The binder, a nanobody, covers a patch on a DUF1659 domain-containing protein from Clostridium where a helix lies beside a short strand and the loop that follows it. Hydrophobic side chains make up much of this surface, with polar and charged ones among them.

Target sequence: MIIDNLKSLSLTIEIENGVNSKGEKIFKKRTFSGIRLDAPYENIYNVADAISEILETETGEFLLNKTISIEKTLDEE

Starting nanobody: QVQLVESGGGLVQAGGSLRLSCAASGSIDGILFIGWYRQAPGKQRELVAAIIGEGTGEYADSVKGRFTLSRDNAKNTVYLQMNSLKPEDTAVYYCNVIDYPKYWGQGTQVTVSS

A model of the two together, with the target as the first chain:
Amino acid sequence: MIIDNLKSLSLTIEIENGVNSKGEKIFKKRTFSGIRLDAPYENIYNVADAISEILETETGEFLLNKTISIEKTLDEE
Amino acid sequence: QVQLVESGGGLVQAGGSLRLSCAASGSIDGILFIGWYRQAPGKQRELVAAIIGEGTGEYADSVKGRFTLSRDNAKNTVYLQMNSLKPEDTAVYYCNVIDYPKYWGQGTQVTVSS
């Protein structure tokens, strides 16, 4: 059978980075790697909030980046 | 579950330095976030410095270049080196983590005289 495994987890925060010529807000992304794989989403969200506070600028979306491997088990067949 | 105890505060003249310590009752390896907060009289508690994951440290603009975080995992301790102190830095300083239910210790008083 085919199984999956979570391999890595990182947090990306959109940070306000000025406006374009149409007056639309521009965001840049900042990524924090090395989040432990079993971290509860509530804790990750609270970290993102704290980072937003310390950056002292408007933030956009909080994004989780997951890398997942897929593999076929040896006992298939 | 992890208890944190702040120490190292005191009275110092403007331009002086202090090093605060945040001693944990357990291992700080793998903790997602360790932050230093301060609360001045009549103001809300604010985050001023933090270690996120295995990062080196993030700082509020008001302290950037003057405050430096470090940690000693063998002693389960995080340090806040505060240089070029200003009267505006006067506050009770707290450390806290996000990985566990919120816990606030008694903090350590930092007073900067002009």
């Amino acid at each position: 059978m085919i199984i999956d495994n979570l391999k890595s987890l990182s947090l990306t925060i959109e940070i306000e980075n000025g406006v374009n010529s149409k007056g639309e807000k521009i965001f840049k992304k900042r990524t924090f790697s090395g989040i432990r794989l079993d971290a509860p989403y509530e804790n990750i969200y609270n970290v993102a909030d704290a980072i937003s506070e310390i950056l002292e600028t408007e933030t956009g979306e909080f994004l989780l980046n997951k890398t997942i491997s897929i593999e076929k088990t040896l006992d298939e067949e | 579950q992890v208890q944190l105890v702040e120490s190292g505060g005191g009275l110092v003249q403007a331009g002086g330095s202090l090093r605060l310590s945040c001693a944990a009752s357990g291992s700080i390896d793998g903790i997602l976030f360790i932050g230093w907060y301060r609360q001045a009289p009549g103001k809300q508690r604010e985050l001023v410095a933090a270690i996120i994951g295995e990062g080196t440290g993030e700082y509020a603009d008001s302290v950037k270049g003057r405050f430096t975080l470090s940690r000693d995992n063998a002693k389960n301790t995080v340090y806040l080196q505060m240089n070029s102190l200003k009267p505006e830095d006067t506050a009770v300083y707290y450390c806290n983590v996000i990985d566990y239910p919120k816990y606030w210790g008694q903090g350590t008083q930092v007073t900067v005289s002009s």

Every structure and outcome here reflects a prediction model's view of the interface, not a laboratory measurement. Numbering runs sequentially along each chain, without an antibody scheme. Each trial alters the parent sequence, meaning the best design so far.

## Trial 1: position 99

With leucine in place of Asp99 in the binder's CDR3, predicted affinity turns out lower. Aspartate forms a salt bridge with target Arg36 and a backbone hydrogen bond to Asn43, whereas the variant cannot be placed reliably. Losing the charge pair may be the cost in this parent sequence.

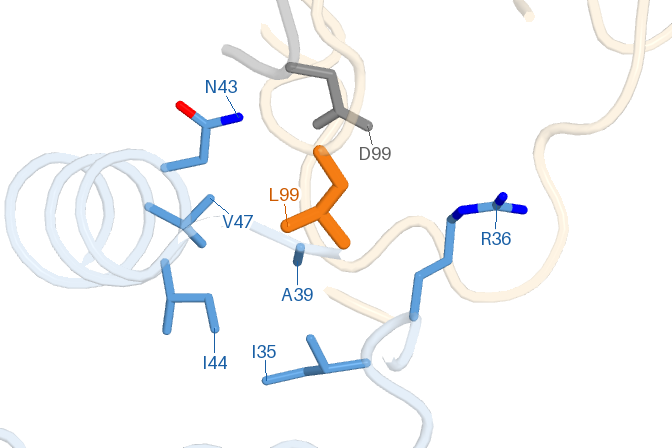
Leucine (new, orange) in place of Asp99 (old, gray), with target residues including Arg36 and Asn43 in blue. These views use one predicted model apiece and draw its polar contacts as dashes; the text goes by what most predictions agree on, which may be fewer bonds.

## Trial 2: position 32

Alanine in place of Leu32 in CDR1 gives a looser modelled grip. Leucine rests against target Ile35, Ile44 and Val47, spanning loop and helix. The variant has no dependable binding mode, probably because a methyl group cannot fill that hydrophobic space.

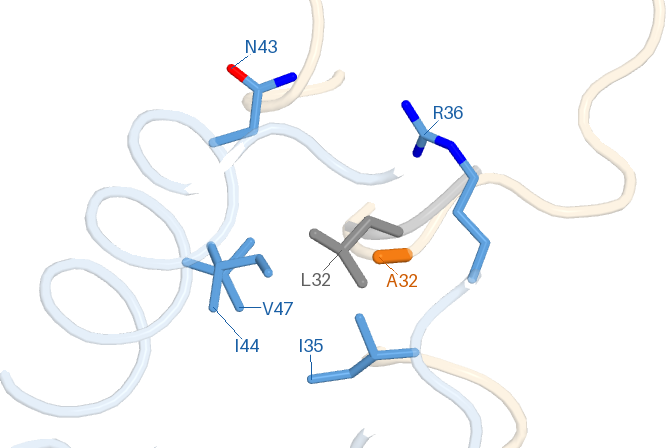
Alanine in place of Leu32, overlaid on the parent's pose near target Ile35, Ile44 and Val47.

## Trial 3: position 58

Against the parent sequence, asparagine in place of Glu58 in CDR2 is predicted to bind worse. Glutamate pairs with target Arg30 and touches Ile54. The variant's placement is uncertain, but a shorter, neutral side chain cannot keep that salt bridge.

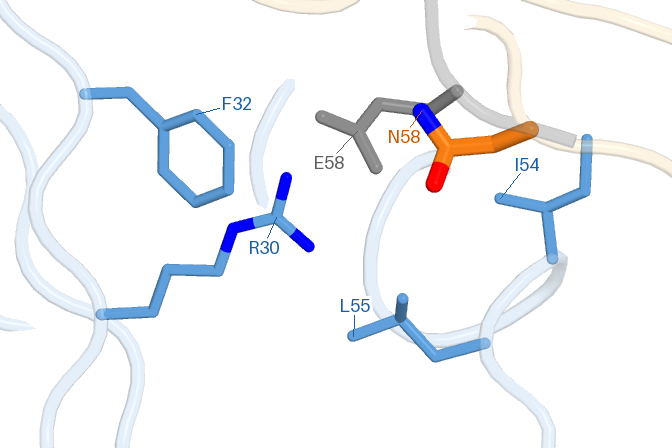
Asparagine in place of Glu58, near target Arg30, Phe32 and Ile54.

## Trial 4: positions 99 and 100

Leucine in place of Asp99 and arginine in place of Tyr100, both in CDR3, bring a steep decline in computed affinity. Tyr100 has no consistent target contact, and no clear pose emerges for the variant. The drop exceeds that for leucine alone, perhaps because positive charge is added near target Arg36 just as its acidic partner goes.

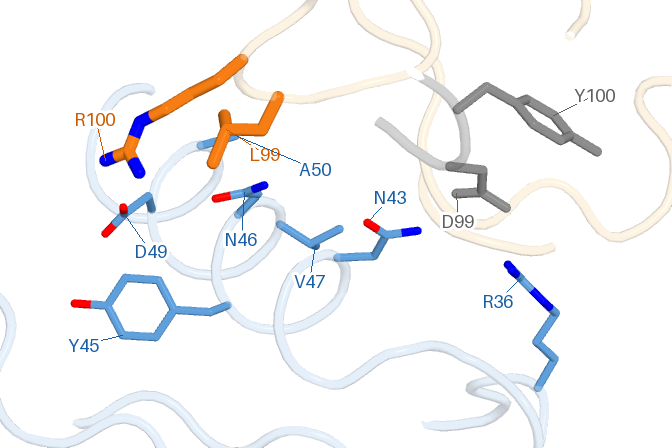
Leucine and arginine in place of Asp99 and Tyr100, overlaid on the parent's pose near target Arg36, Asn43 and Asn46.

## Trial 5: position 98

With serine in place of Ile98 in CDR3, the binder's predicted hold loosens. Isoleucine lies along the target helix at Asn43, Asn46 and Val47. Small, polar serine probably covers this stretch poorly, although the variant's structure is too uncertain to show it.

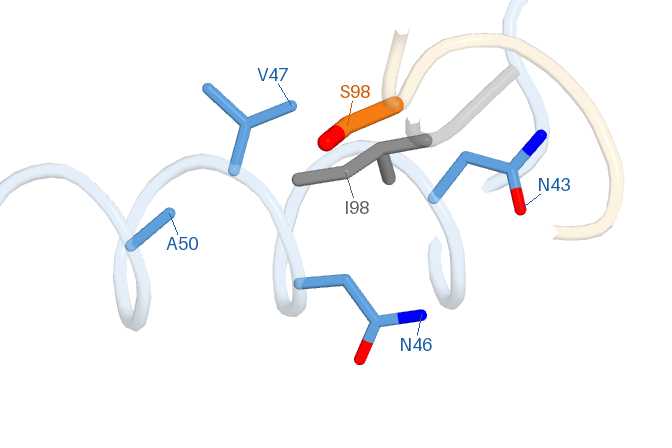
Serine in place of Ile98, near target Asn43, Asn46 and Val47.

## Trial 6: positions 30, 32 and 98

With valine in place of Gly30, threonine in place of Leu32 and arginine in place of Ile98, the binder is expected to lose affinity. Gly30 only grazes target Arg36, but the other two supply hydrophobic contact around Val47. Making them polar is a plausible cause, though the variant has no trustworthy pose and the effects cannot be separated.

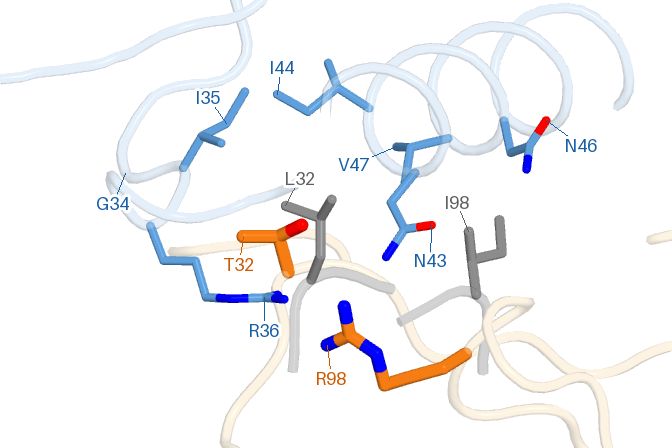
Threonine and arginine in place of Leu32 and Ile98, overlaid on the parent's pose near target Ile35, Asn43 and Val47.

## Trial 7: positions 52, 57 and 101

Following valine in place of Ile52 and proline in place of Gly57 in CDR2, plus glycine in place of Pro101 in CDR3, predicted affinity turns out higher. Valine keeps isoleucine's contacts with target Phe32 and Ile51 and adds Val47. Pro57 makes no steady contact, and Gly101 only brushes target Asn43.

Binder Tyr100 now meets target Pro40 and makes a backbone hydrogen bond to Asn43, while binder Glu58 loses target Ile54 and binder Ile98 loses Asn46. Altered backbone flexibility may let the loops settle differently, but no single substitution can be credited. All three are carried forward.

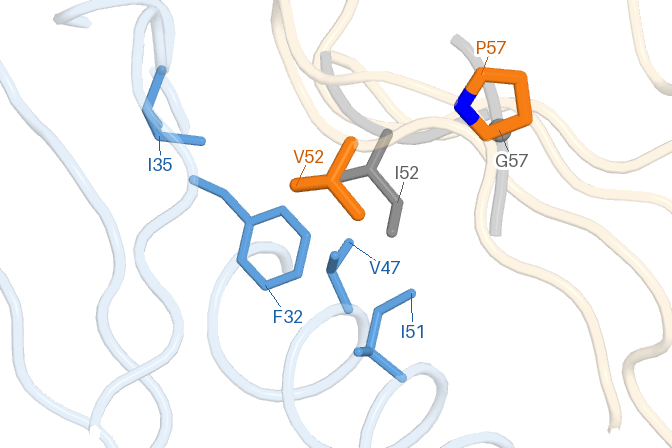
Valine and proline in place of Ile52 and Gly57, with target Phe32, Val47 and Ile51.

## Trial 8: position 99

Leucine in place of Asp99 leaves the modelled grip about as tight as that of the new parent sequence. The salt bridge to target Arg36 and the backbone bond to Asn43 give way to packing against Arg36. Binder Gly30 gains a backbone hydrogen bond to that arginine, while Ile98 leaves target Val47. These changes may offset one another, and the contrast with trial 1 shows that a substitution's effect depends on its background. The parent sequence keeps aspartate.

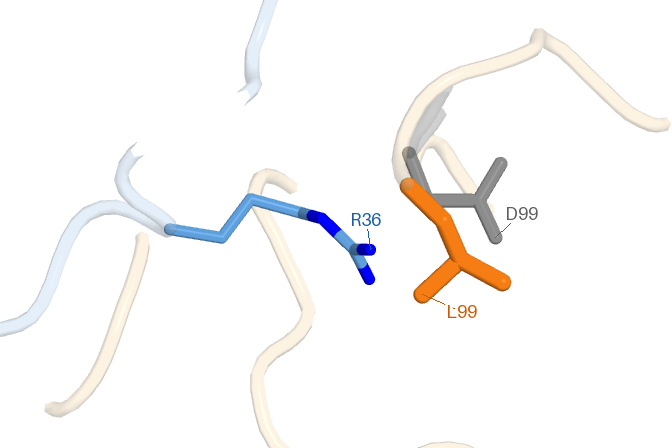
Leucine in place of Asp99, beside target Arg36.

## Trial 9: position 55

Compared with the parent sequence, asparagine in place of Gly55 in CDR2 is predicted to bind better. Glycine has no stable contact, whereas asparagine lies against target Phe32 and hydrogen-bonds to the backbone of Ser33. A compact amide suits exposed backbone, which apparently outweighs binder Glu54 losing its contacts with target Ser33 and Gly34. Asn55 is kept.

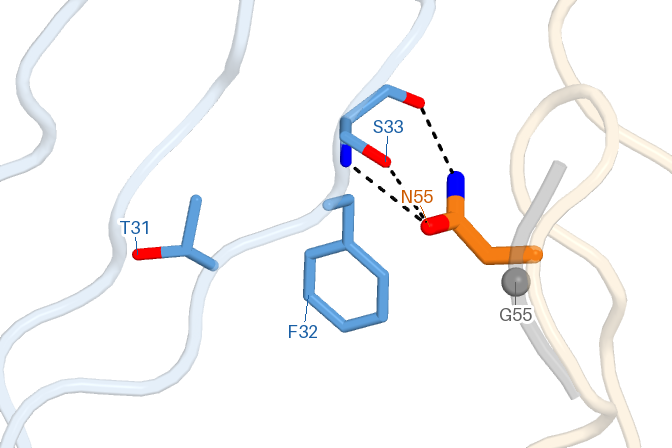
Asparagine in place of Gly55, near target Thr31, Phe32 and Ser33.

## Trial 10: positions 30 and 99

Serine in place of Gly30 in CDR1, together with leucine in place of Asp99, improves computed affinity. Ser30 turns a glancing contact with target Arg36 into a backbone hydrogen bond, and binder Ile31 pairs its backbone with that arginine's. Leu99 leans on Arg36, giving up the salt bridge and the bond to Asn43. Binder Leu32 and Val52 gain target Ala39 and Ile35 respectively, while Ile98 loses target Val47.

Leucine alone is neutral in trial 8, which suggests that serine or the combination matters, although that comparison lacks Asn55. Both substitutions join the parent sequence.

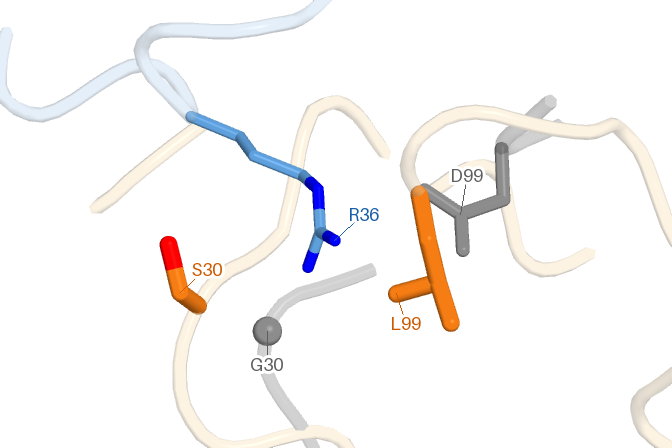
Serine and leucine in place of Gly30 and Asp99, beside target Arg36.

## Trial 11: positions 54 and 55

With glutamine in place of Glu54 and tyrosine in place of Asn55, the predicted hold loosens sharply. In this parent sequence, Glu54 again bonds to the backbone of target Ser33 and touches Gly34; glutamine does neither. Tyrosine retains asparagine's contacts and adds more with Ser33.

Farther away, binder Phe33 and Leu99 gain contacts with the helix, but CDR1 loses its backbone bonds to target Arg36 and its contact with Ala39. Local gains may thus come at the expense of fit along the target loop, and either substitution could be responsible.

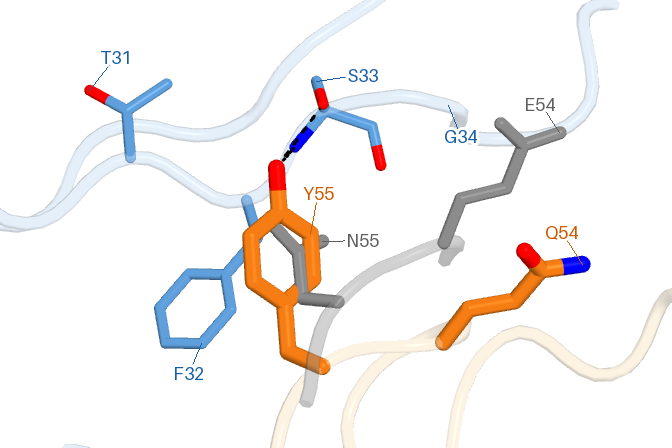
Glutamine and tyrosine in place of Glu54 and Asn55, near target Phe32, Ser33 and Gly34.

## Trial 12: position 55

With tryptophan in place of Asn55, the binder is expected to show a large loss of affinity. No convincing arrangement replaces asparagine's fit against target Phe32 and Ser33. The indole may be too bulky to sit so near the target backbone.

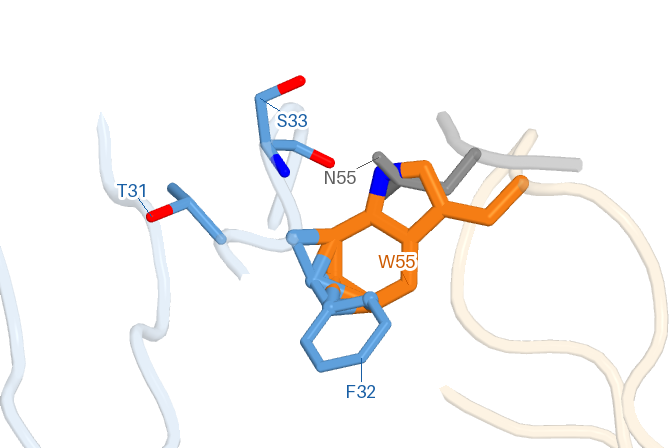
Tryptophan in place of Asn55, near target Thr31, Phe32 and Ser33.

## Trial 13: position 30

Predicted affinity with threonine in place of Ser30 turns out lower. The residue's own backbone bond to target Arg36 survives, but binder Ile31 loses its bond to that arginine, Leu99 stops packing against it, and Val52 leaves target Ile35. The extra methyl group may nudge the binder out of alignment.

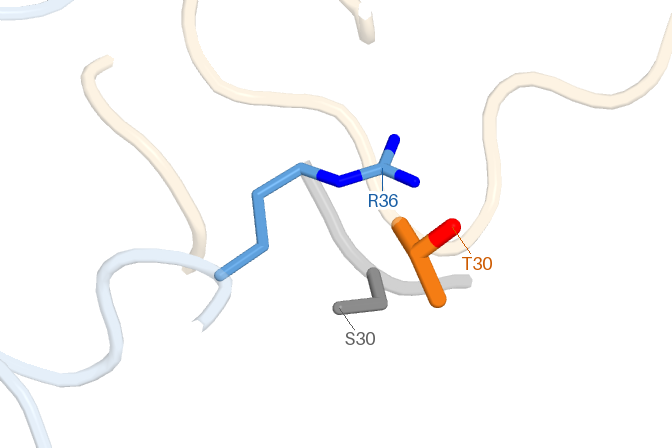
Threonine in place of Ser30, beside target Arg36.

## Trial 14: position 30

Alanine in place of Ser30 gives a looser modelled grip. Its backbone bond to target Arg36 persists, and binder Glu58 gains target Ile54. However, binder Ile31 and Glu54 lose their backbone pairing with the target loop, and Val52 loses target Ile35. Alongside threonine, this suggests that both small size and a hydroxyl matter, though no direct contact explains the hydroxyl's role.

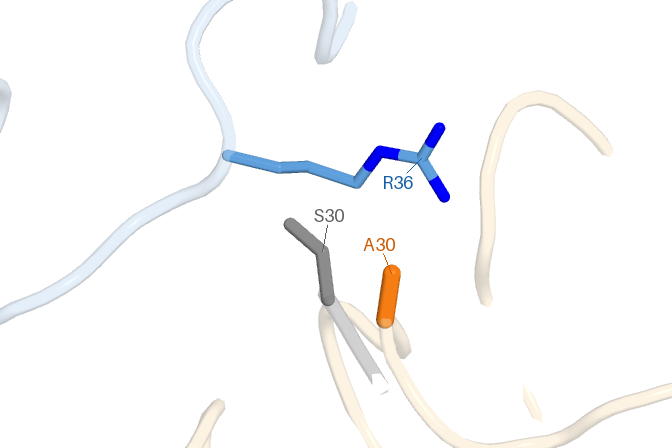
Alanine in place of Ser30, beside target Arg36.

## Trial 15: position 55

Relative to the parent sequence, methionine in place of Asn55 is predicted to bind far worse. The variant finds no well-defined position on the target. Methionine is flexible, but it is longer than asparagine and lacks an amide for the backbone of target Ser33, so both length and polarity may count.

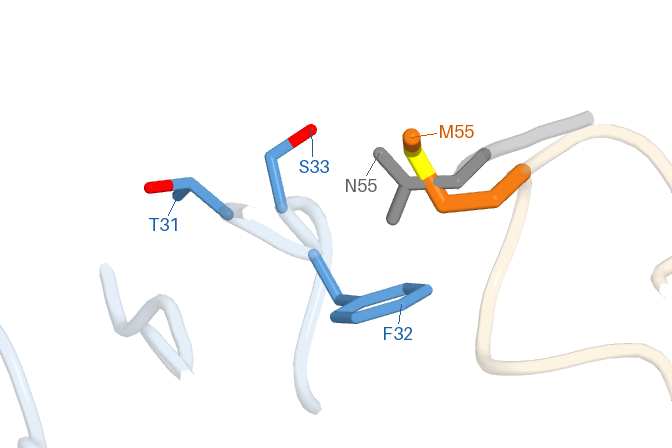
Methionine in place of Asn55, near target Thr31, Phe32 and Ser33.

## Trial 16: positions 52 and 59

Threonine in place of Val52 and aspartate in place of Tyr59, both in CDR2, cause a large decline in computed affinity. Valine nestles among target Phe32, Ile35, Val47 and Ile51, while tyrosine just skims Ile54. A hydroxyl in that hydrophobic cluster or a charge beside it could each be costly, but the variant's pose is unresolved and neither is tested alone.

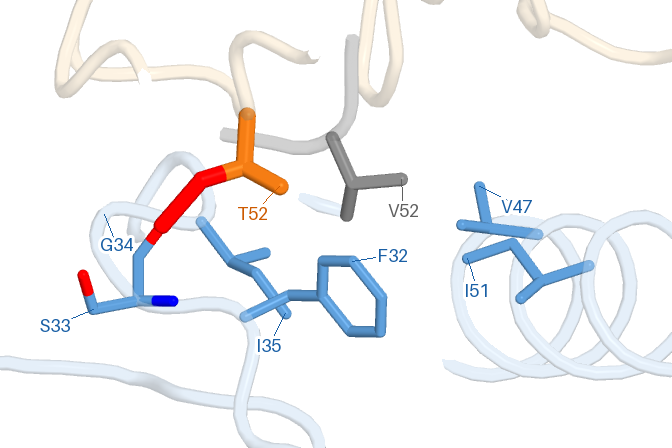
Threonine in place of Val52, among target Phe32, Ile35, Val47 and Ile51.

## What the target wants

The best design comes from trial 10 and carries Ser30, Val52, Asn55, Pro57, Leu99 and Gly101. It is predicted to bind far better than the starting nanobody, with moderate confidence in its interface.

Final sequence: QVQLVESGGGLVQAGGSLRLSCAASGSIDSILFIGWYRQAPGKQRELVAAIVGENTPEYADSVKGRFTLSRDNAKNTVYLQMNSLKPEDTAVYYCNVILYGKYWGQGTQVTVSS

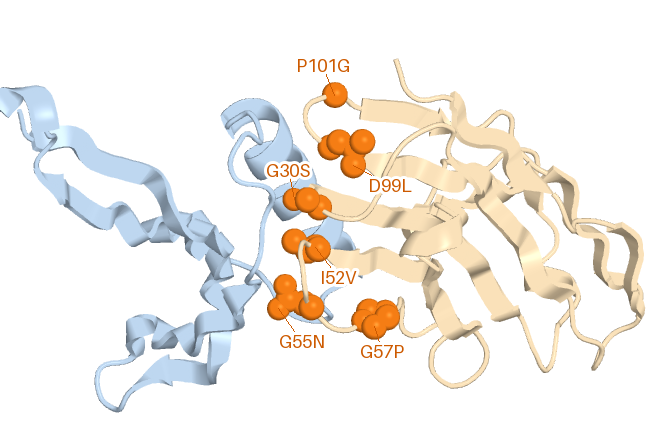
The final complex, with the target pale blue, the binder pale orange and side chains that differ from the start as orange spheres.

The predictions favor a hydrophobic center, with binder Leu32 and Val52 against the surface around target Ile35 and Val47. In the starting design, they also prefer isoleucine to serine at binder position 98, along the helix, and glutamate to asparagine at 58, opposite target Arg30.

Along the target loop from Ser33 to Arg36, they favor backbone hydrogen bonds and compact polar residues, namely serine at binder position 30 and asparagine at 55. Leucine at 99 is acceptable only in backgrounds carrying Val52, Pro57 and Gly101, and is part of a gain when paired with Ser30. They argue against shrinking Leu32, putting larger, more hydrophobic residues at 55, pairing Leu99 with Arg100, or making position 52 polar while adding a charge at 59.